# A minibinder on the surface of a Nocardiaceae phosphotransferase family protein

The surface covered by the binder ran from an exposed strand edge, across aromatic and aliphatic side chains, to a group of helices bordered by loops. It belonged to a phosphotransferase family protein from Nocardiaceae, and the sequence used may represent a single domain.

Target sequence: MPGTLRACAAGSADWLVARPERFALVHGDYRLDNLLFDTRGGGTVTAVDWQTLGLGLPARDLAYFVGTALDPADRARHEDALVEQYWRALCELGVTGYTLGQCRRDYVFAMPQGPLVAVFGAAYGTPSERGDAMFAAMVRRSCAAIRELGSLAATPG

Starting minibinder, 65 residues: DDYINFFDLLKEIQKRKDDDDDDDDDAIRRLISRVIKHLAAIHYYFFNDDGEIDEDQIFAFIRRR

A model of the two together, with the target as the first chain:
Amino acid sequence: MPGTLRACAAGSADWLVARPERFALVHGDYRLDNLLFDTRGGGTVTAVDWQTLGLGLPARDLAYFVGTALDPADRARHEDALVEQYWRALCELGVTGYTLGQCRRDYVFAMPQGPLVAVFGAAYGTPSERGDAMFAAMVRRSCAAIRELGSLAATPG
Amino acid sequence: DDYINFFDLLKEIQKRKDDDDDDDDDAIRRLISRVIKHLAAIHYYFFNDDGEIDEDQIFAFIRRR
Repeated sequence: MPGTLRACAAGSADWLVARPERFALVHGDYRLDNLLFDTRGGGTVTAVDWQTLGLGLPARDLAYFVGTALDPADRARHEDALVEQYWRALCELGVTGYTLGQCRRDYVFAMPQGPLVAVFGAAYGTPSERGDAMFAAMVRRSCAAIRELGSLAATPG
Repeated sequence: DDYINFFDLLKEIQKRKDDDDDDDDDAIRRLISRVIKHLAAIHYYFFNDDGEIDEDQIFAFIRRR
């Protein structure tokens, strides 16, 4: 874990600016804690805490959500289907010229979003027992994903 | 309020005693699928006709939510 985290930080500048032709709006902290669910039938989801909004590869939000929300075994079991669901939803909305293969490569490439957000939060956040536990789980899950997927050697699609 | 966070929603689902674990897994899977579709919609709506970011559309979208 410490070696993986250090490597993510060392490469973060190049990682942030890769593939600018496919930049979109990135929420930047798209995790379950920042989502609200409408309890009415057919209910919508809404995101809160747009303080980290920026430009970048949209796969950063996808990788962050999948890589921090699920324990490593569950992530490994489900991630291929979740990435395909995301890609299919983009296609159904009208996106063209973006293949599932590119989307999967972007997802793998973007996995450092998790450790980088956690490092930033630890450096500038107020420590608390609950916050520290959440931070540790996010780092553990996302660093495991980085190692298992080879994210530090990956290139965007 | 008509909106609740994921963890409170999950608690409501899990309060229903159910001998079949598949029902709980299906409910969680459906919630995750709703999140994935929502994320795709967020990313799609921020492009303009030239494939560039449309900041005015971004702020209008956020304000509606």

The binder's short opening strand paired with the target backbone at Phe37 and Thr39, while its second helix lay across target Tyr30, Phe65 and Tyr86. All structures and outcomes here were computed, not measured. At each step, a script made substitutions in the incumbent, the best binder so far.

## Step 1: Leu9 to Glu, Leu31 to His, Leu39 to Gln, Phe47 to Leu

Binder Leu9 and Leu31 rested against target Phe37, and Phe47 against target Ala24. Leu39, in the second helix, sat among target Tyr30, Asp61, Leu62 and Tyr86. The variant was predicted to bind far less tightly than the incumbent. It could not be placed reliably, perhaps because polar groups are costly to bury where leucines had been.

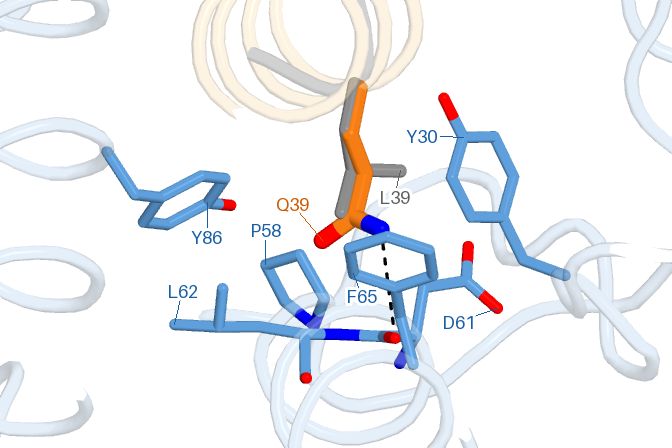
Leu39 to Gln near target Tyr30, Leu62 and Tyr86, with the old side chain gray, the new one orange and target residues blue. Here and below, any dashes link polar atoms that lie close in one sampled model; the discussion ignores those that don't recur across predictions.

## Step 2: Leu39 to Ala

The same leucine was now shortened on its own. If tested, this variant would be expected to come out behind the incumbent. Alanine still met target Tyr30 and Tyr86 but no longer reached Asp61 or Leu62, suggesting an underfilled pocket.

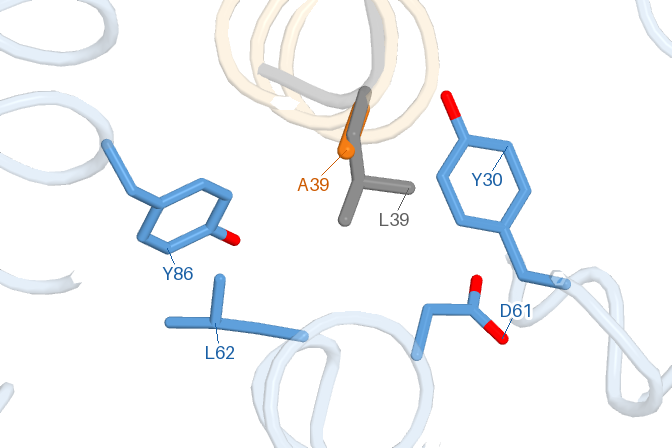
Leu39 to Ala among target Tyr30, Asp61, Leu62 and Tyr86.

## Step 3: His38 to Met, Leu39 to Phe, Tyr44 to Trp, Ile62 to Met

Next to binder Leu39, His38 hydrogen-bonded to target Tyr30 and the Val45 backbone. Tyr44 bonded to the backbone of target Leu93, and Ile62 touched target Trp50. The set was a large predicted loss for binding. No dependable complex emerged; crowding and lost hydrogen bonds were both possible causes.

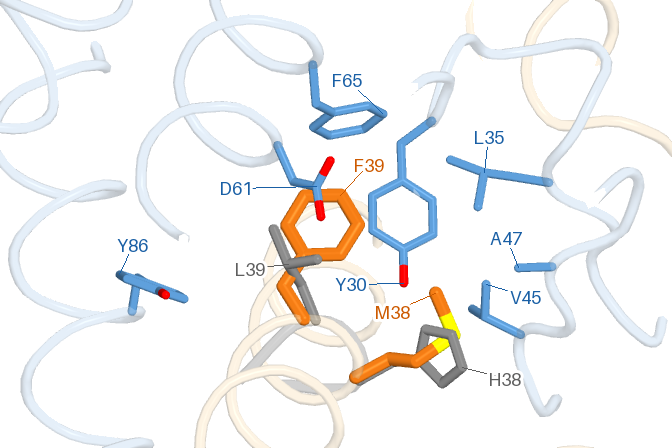
His38 to Met and Leu39 to Phe near target Tyr30, Val45 and Tyr86.

## Step 4: Ile53 to Ala

Ile53, in a binder loop, lay against target Leu25 and Leu55. Computed affinity stayed about level with the incumbent's, and the substitution was not kept. Alanine only grazed Leu55, so these contacts apparently contributed little.

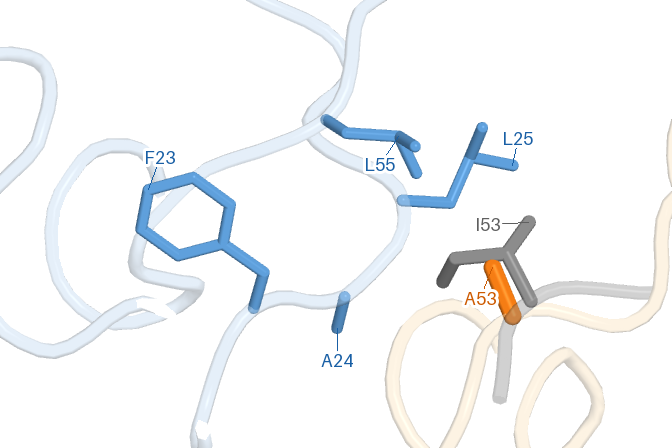
Ile53 to Ala beside target Leu25 and Leu55.

## Step 5: Arg34 to Ser, His38 to Leu, Ala41 to Phe, His43 to Leu

Along the binder's second helix, Arg34 hydrogen-bonded to target Gly43, His38 to target Tyr30, and His43 to target Asp61 and Tyr86. Ala41 skimmed target Leu93. The target was predicted to be bound far worse than by the incumbent. The pose became uncertain, plausibly because leucine cannot replace a histidine's side-chain hydrogen bonds.

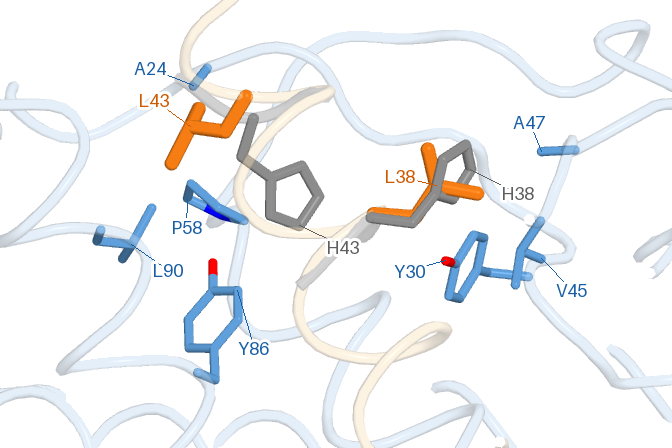
His43 to Leu and His38 to Leu near target Tyr30, Pro58 and Tyr86.

## Step 6: Asp2 to Gln, Tyr3 to Ala, Leu31 to Lys, Leu39 to Pro

Binder Asp2 formed a salt bridge with target Arg40, Tyr3 and Leu31 touched target Phe37, and Leu39 filled its pocket. In the calculation, this binder greatly underperformed the incumbent. It had no trustworthy placement. Proline, which disrupts helical hydrogen bonding, was one suspect among several.

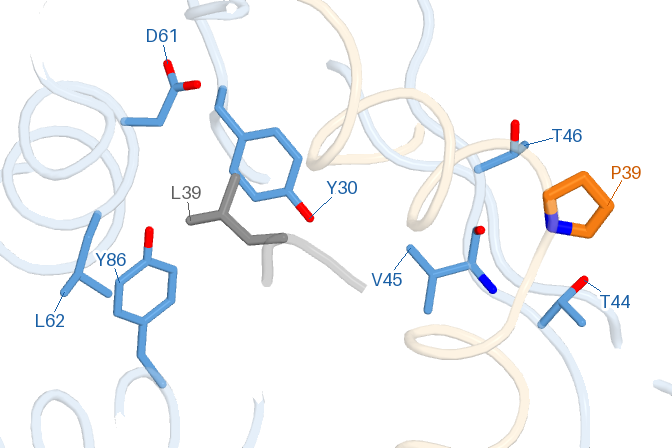
Leu39 to Pro, laid onto the earlier design's pose, near target Tyr30, Leu62 and Tyr86.

## Step 7: Lys37 to Arg, Ile42 to Leu, Tyr44 to Arg, Ile58 to Val

Binder Lys37 brushed target Ala89, while Ile42, Tyr44 and Ile58 met target Trp50, Leu93 and Leu25, respectively. The variant was predicted to bind about as tightly as the incumbent, which stayed. Leucine and valine preserved their predecessors' contacts, and Arg37 found no lasting partner. Arg44 retained the bond to the target's Leu93 backbone, suggesting that a long hydrogen-bond donor could stand in for tyrosine.

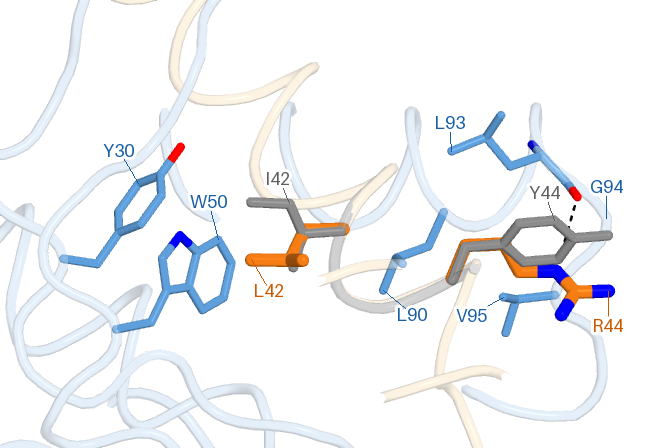
Tyr44 to Arg and Ile42 to Leu near target Trp50, Leu93 and Val95.

## Step 8: Asp2 to Glu, Tyr3 to Trp, Phe46 to Leu, Phe47 to Trp

Binder Asp2 paired with target Arg40, and Tyr3 covered target Leu36 through Asp38. Phe46 and Phe47 touched target Leu25 and Ala24, respectively. By prediction, the variant came out ahead and became the incumbent.

Trp3 reached target Thr46 as well, and Trp47 settled among target Arg22, Pro58, Leu90, Val95 and Tyr98. Glu2 lost the salt bridge, while Leu46 kept the existing contact. The larger rings probably buried more nonpolar surface, although no substitution was tested separately.

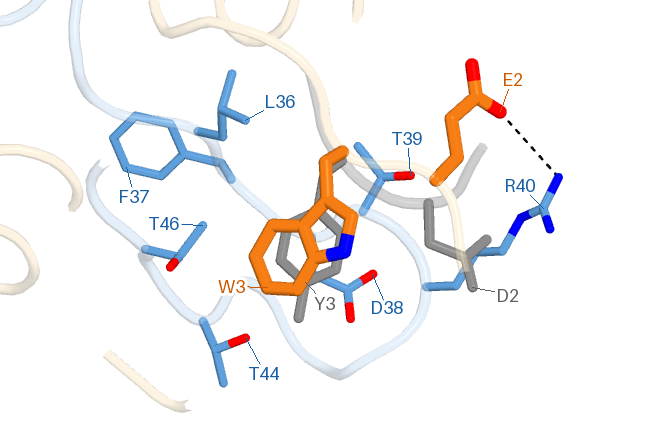
Tyr3 to Trp and Asp2 to Glu beside target Leu36, Phe37, Arg40 and Thr46.

## Step 9: Lys37 to Arg

Binder Lys37 made only glancing contact with target Ala89. The substitution was roughly binding-neutral in the model and was not kept. Arginine formed a salt bridge with target Glu92, but competition from water may have left that pairing worth little.

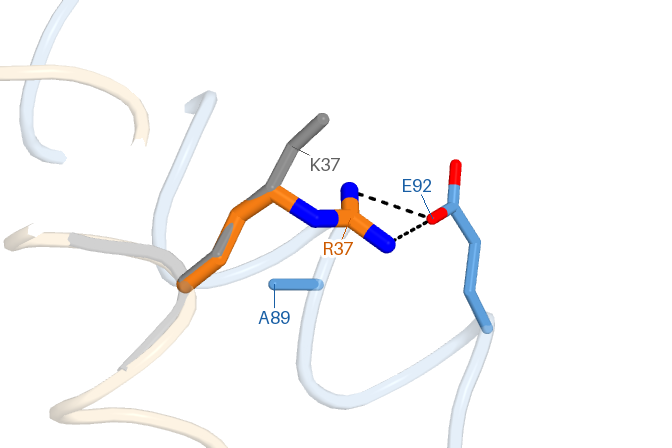
Lys37 to Arg near target Ala89 and Glu92.

## Step 10: Phe7 to Tyr

Phe7, in the binder's first helix, had no persistent target contact in the incumbent. Predicted affinity improved greatly, and the variant became the new incumbent.

Tyrosine lay against target Leu32, Arg130 and Met134. Nearby, binder Asn5 gained a hydrogen bond to target Asp33, and Phe6 a backbone bond to target Leu32. The added hydroxyl had no identified bonding partner, but it may have suited this partly polar rim and helped seat the segment.

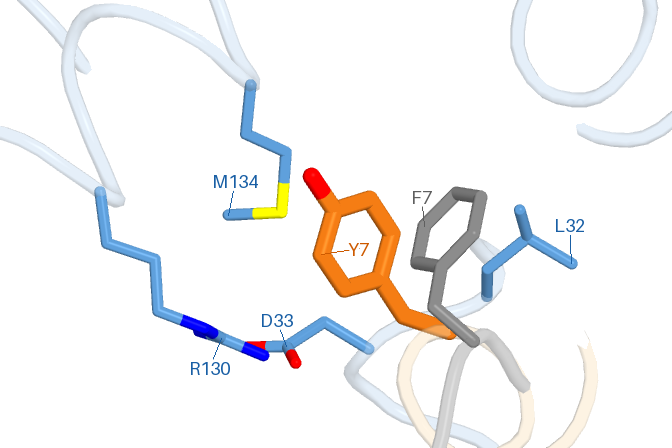
Phe7 to Tyr, with the old binder laid onto the new pose, near target Leu32, Asp33, Arg130 and Met134.

## Step 11: Asp1 to Pro

The binder's terminal Asp1 had no regular partner. After the substitution, the target was predicted to be bound worse than by the incumbent. Proline touched target Asp38, while distant contacts with target Phe23, Thr46 and Trp50 disappeared. The local contacts did not explain the decline.

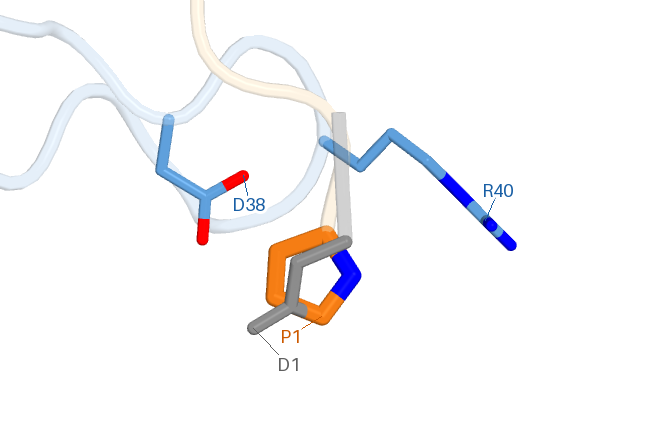
Asp1 to Pro near target Asp38 and Arg40.

## Step 12: Asp8 to Asn, Tyr44 to Met, Ile62 to Ser, Arg65 to Gln

Binder Asp8 formed a salt bridge with target Arg130, and Ile62 touched target Trp50. Tyr44 hydrogen-bonded to target Leu93, and the Arg65 backbone to target Thr46 and Ala47. The modelled binder fell far short of the incumbent. All these interactions vanished, although Met44 kept nonpolar contacts and Gln65 still touched target Trp50. The losses probably accumulated.

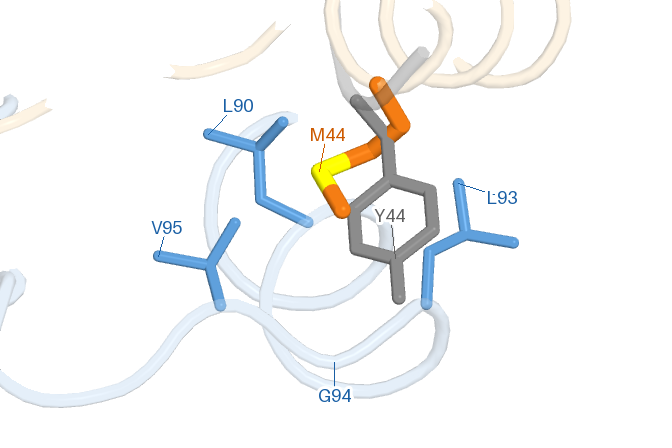
Tyr44 to Met among target Leu90, Leu93 and Val95.

## Step 13: Asp1 to Glu, Tyr7 to Gly, Leu39 to Val, Leu46 to Gly

Binder Tyr7 and Leu39 were well engaged, at target Met134 and Leu62 among others, whereas Asp1 and Leu46 made little contact. The complex was predicted to be far less tight than the incumbent's. Gly7 gave up the ring's packing, and Val39 missed target Leu62. The glycines may also have loosened their helices.

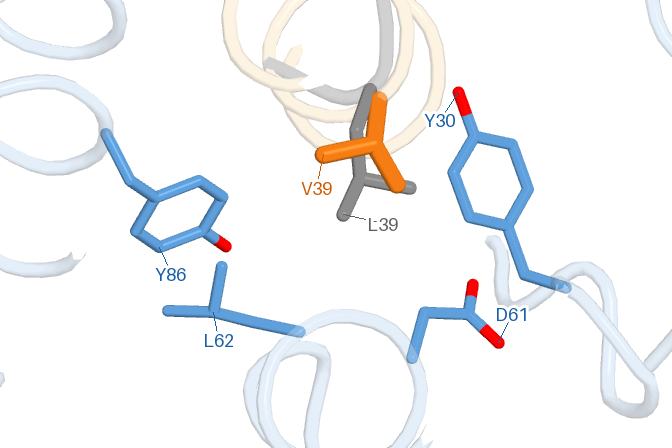
Leu39 to Val among target Tyr30, Asp61, Leu62 and Tyr86.

## Step 14: Phe6 to Asp, Ser33 to Asp, Val35 to Ala, Ile53 to Phe

Binder Phe6 and Val35 shared target Leu35, Phe37 and Phe65. Ser33 bonded to target Gln85, and Ile53 grazed target Leu55. In a test, the variant would be expected to finish far behind the incumbent. Asp6 left the hydrophobic patch, Ala35 covered less of it, and the strand pairing was lost. Closer contact between Phe53 and target Leu55 apparently could not compensate.

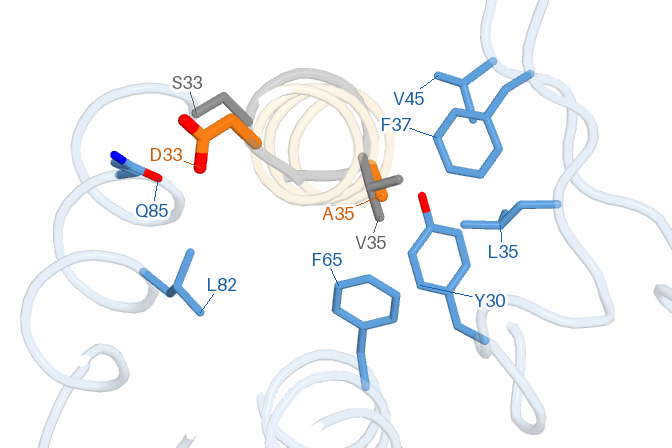
Val35 to Ala and Ser33 to Asp near target Tyr30, Phe37, Phe65 and Gln85.

## Step 15: Tyr7 to Phe, Ile32 to Val, Ile36 to Thr, Asp50 to Pro

Binder Tyr7 reached target Met134, Ile32 met target Leu82, and Ile36 lay on target Phe65, Gln85 and Tyr86. Asp50 brushed target Phe23. The set was a large computed loss for binding. Phe7 no longer reached Met134, and Thr36 lost Phe65, which Val32 now touched. Reversing step 10 probably contributed, as might the polarity of threonine.

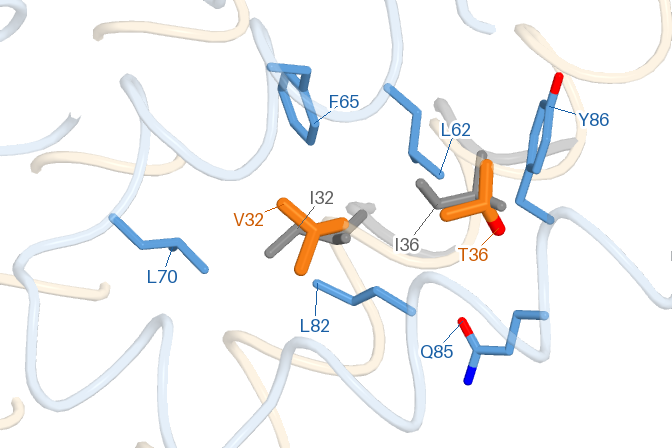
Ile36 to Thr and Ile32 to Val near target Phe65, Leu82 and Tyr86.

## Step 16: Asp1 to Met, Asp49 to Asn, Asp50 to Ile, Arg65 to His

Binder Asp1 was unengaged, Asp49 and Asp50 skirted target Phe23, and Arg65 leaned on target Trp50. Predicted affinity diminished relative to the incumbent. His65 kept the backbone bonds at its position but left Trp50, and binder Asn48 lost its bonds to target Phe23. These losses seemingly outweighed the new contacts made by Met1 and Ile50.

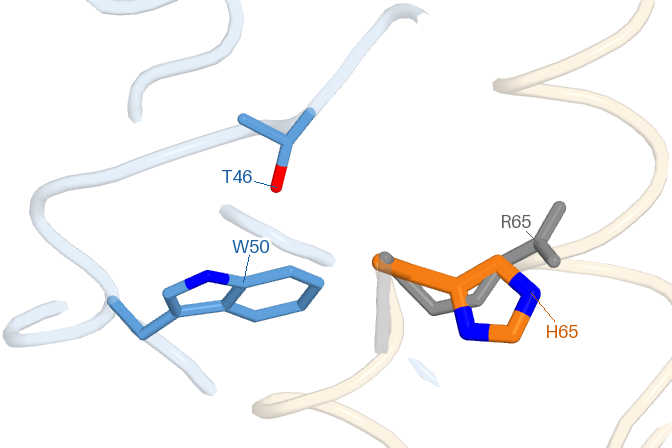
Arg65 to His beside target Thr46 and Trp50.

## Step 17: Glu2 to Thr, Asn5 to Trp, Arg34 to His, His43 to Asn

Each original binder residue made hydrogen bonds: Glu2 to target Thr39, Asn5 to target Asp33, Arg34 to target Gly42 and Gly43, and His43 to target Asp61 and Tyr86. The target was predicted to be held far more weakly than by the incumbent. Many bonds survived, but those to Asp33 and Gly42 did not, and binder Phe6 and Tyr7 lost contacts. Bulky Trp5 may have unsettled the first helix.

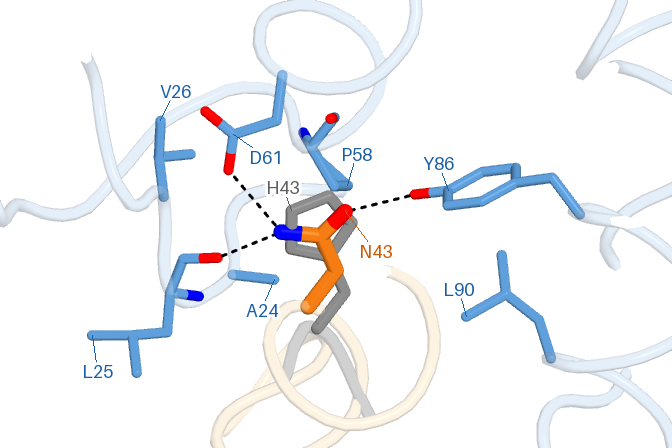
His43 to Asn near target Leu25, Pro58, Asp61 and Tyr86.

## Step 18: Trp3 to Lys, Leu9 to Tyr, Tyr44 to Ala, Ile62 to Val

Binder Trp3 and Leu9 touched target Phe37, Tyr44 covered target Leu93 through Val95, and Ile62 met target Trp50. This binder underperformed the incumbent in the prediction. Tyr9 gained a bond to target Gly43 and Val62 kept its contact, but Lys3 and Ala44 covered less than the rings they replaced, a likely source of the deficit.

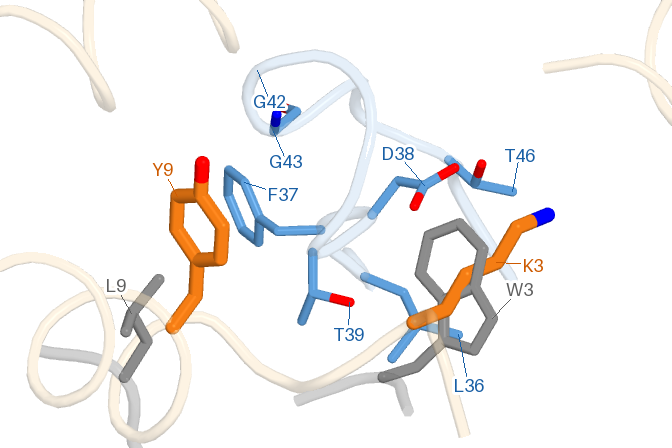
Trp3 to Lys and Leu9 to Tyr near target Leu36, Phe37 and Gly43.

## Step 19: Ile4 to Val

Binder Ile4 paired through its backbone with target Phe37 and touched target Thr39. The variant was predicted to bind about as tightly as the incumbent and was not kept. Valine, also a good strand former, preserved both interactions. The backbone bond between binder Phe6 and target Leu32 disappeared, suggesting that it was dispensable.

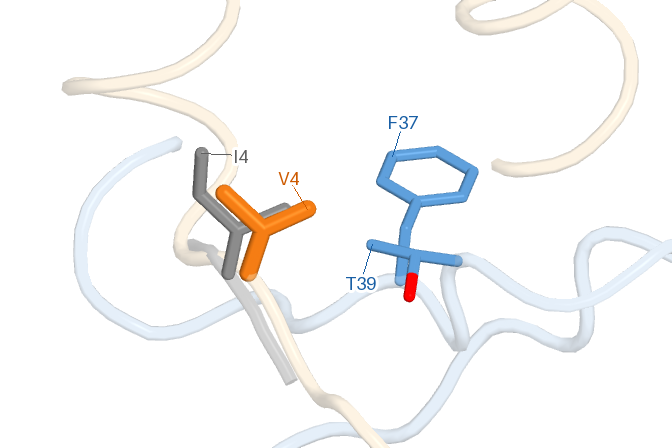
Ile4 to Val beside target Phe37 and Thr39.

## The final design

The best design was the incumbent from step 10, predicted to bind far better than the start. It carried Asp2 to Glu, Tyr3 to Trp, Phe7 to Tyr, Phe46 to Leu and Phe47 to Trp.

Final sequence: DEWINFYDLLKEIQKRKDDDDDDDDDAIRRLISRVIKHLAAIHYYLWNDDGEIDEDQIFAFIRRR

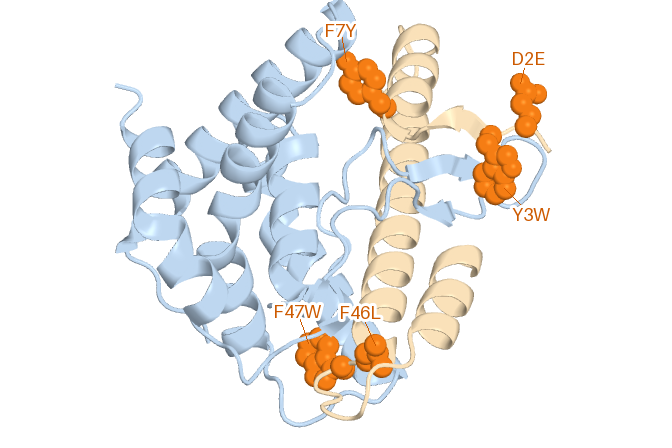
The final complex, with the target pale blue, the binder pale orange and side chains that differ from the start as orange spheres.

## What the target wanted from a binder

The predictions favored a binder strand paired with target Phe37 and Thr39, followed by tyrosine at position 7 against target Leu32, Arg130 and Met134. In the second helix, they favored leucine at 39, long enough to reach target Leu62. Single substitutions supported both side-chain preferences.

Grouped substitutions gave less certain support to tryptophans at binder positions 3 and 47, nonpolar side chains at 6, 35 and 36 around target Phe65, and hydrogen-bonding histidines at 38 and 43. Position 44 appeared to suit a long donor, tyrosine or arginine, directed at the target's Leu93 backbone.

Binder positions 4, 37, 42 and 58 tolerated conservative changes, and 53 tolerated alanine. The predictions disfavored variants that shrank the central hydrophobic side chains, made them polar, or put glycine or proline into the helices. An added salt bridge or contact at the margin was not enough by itself to improve predicted binding.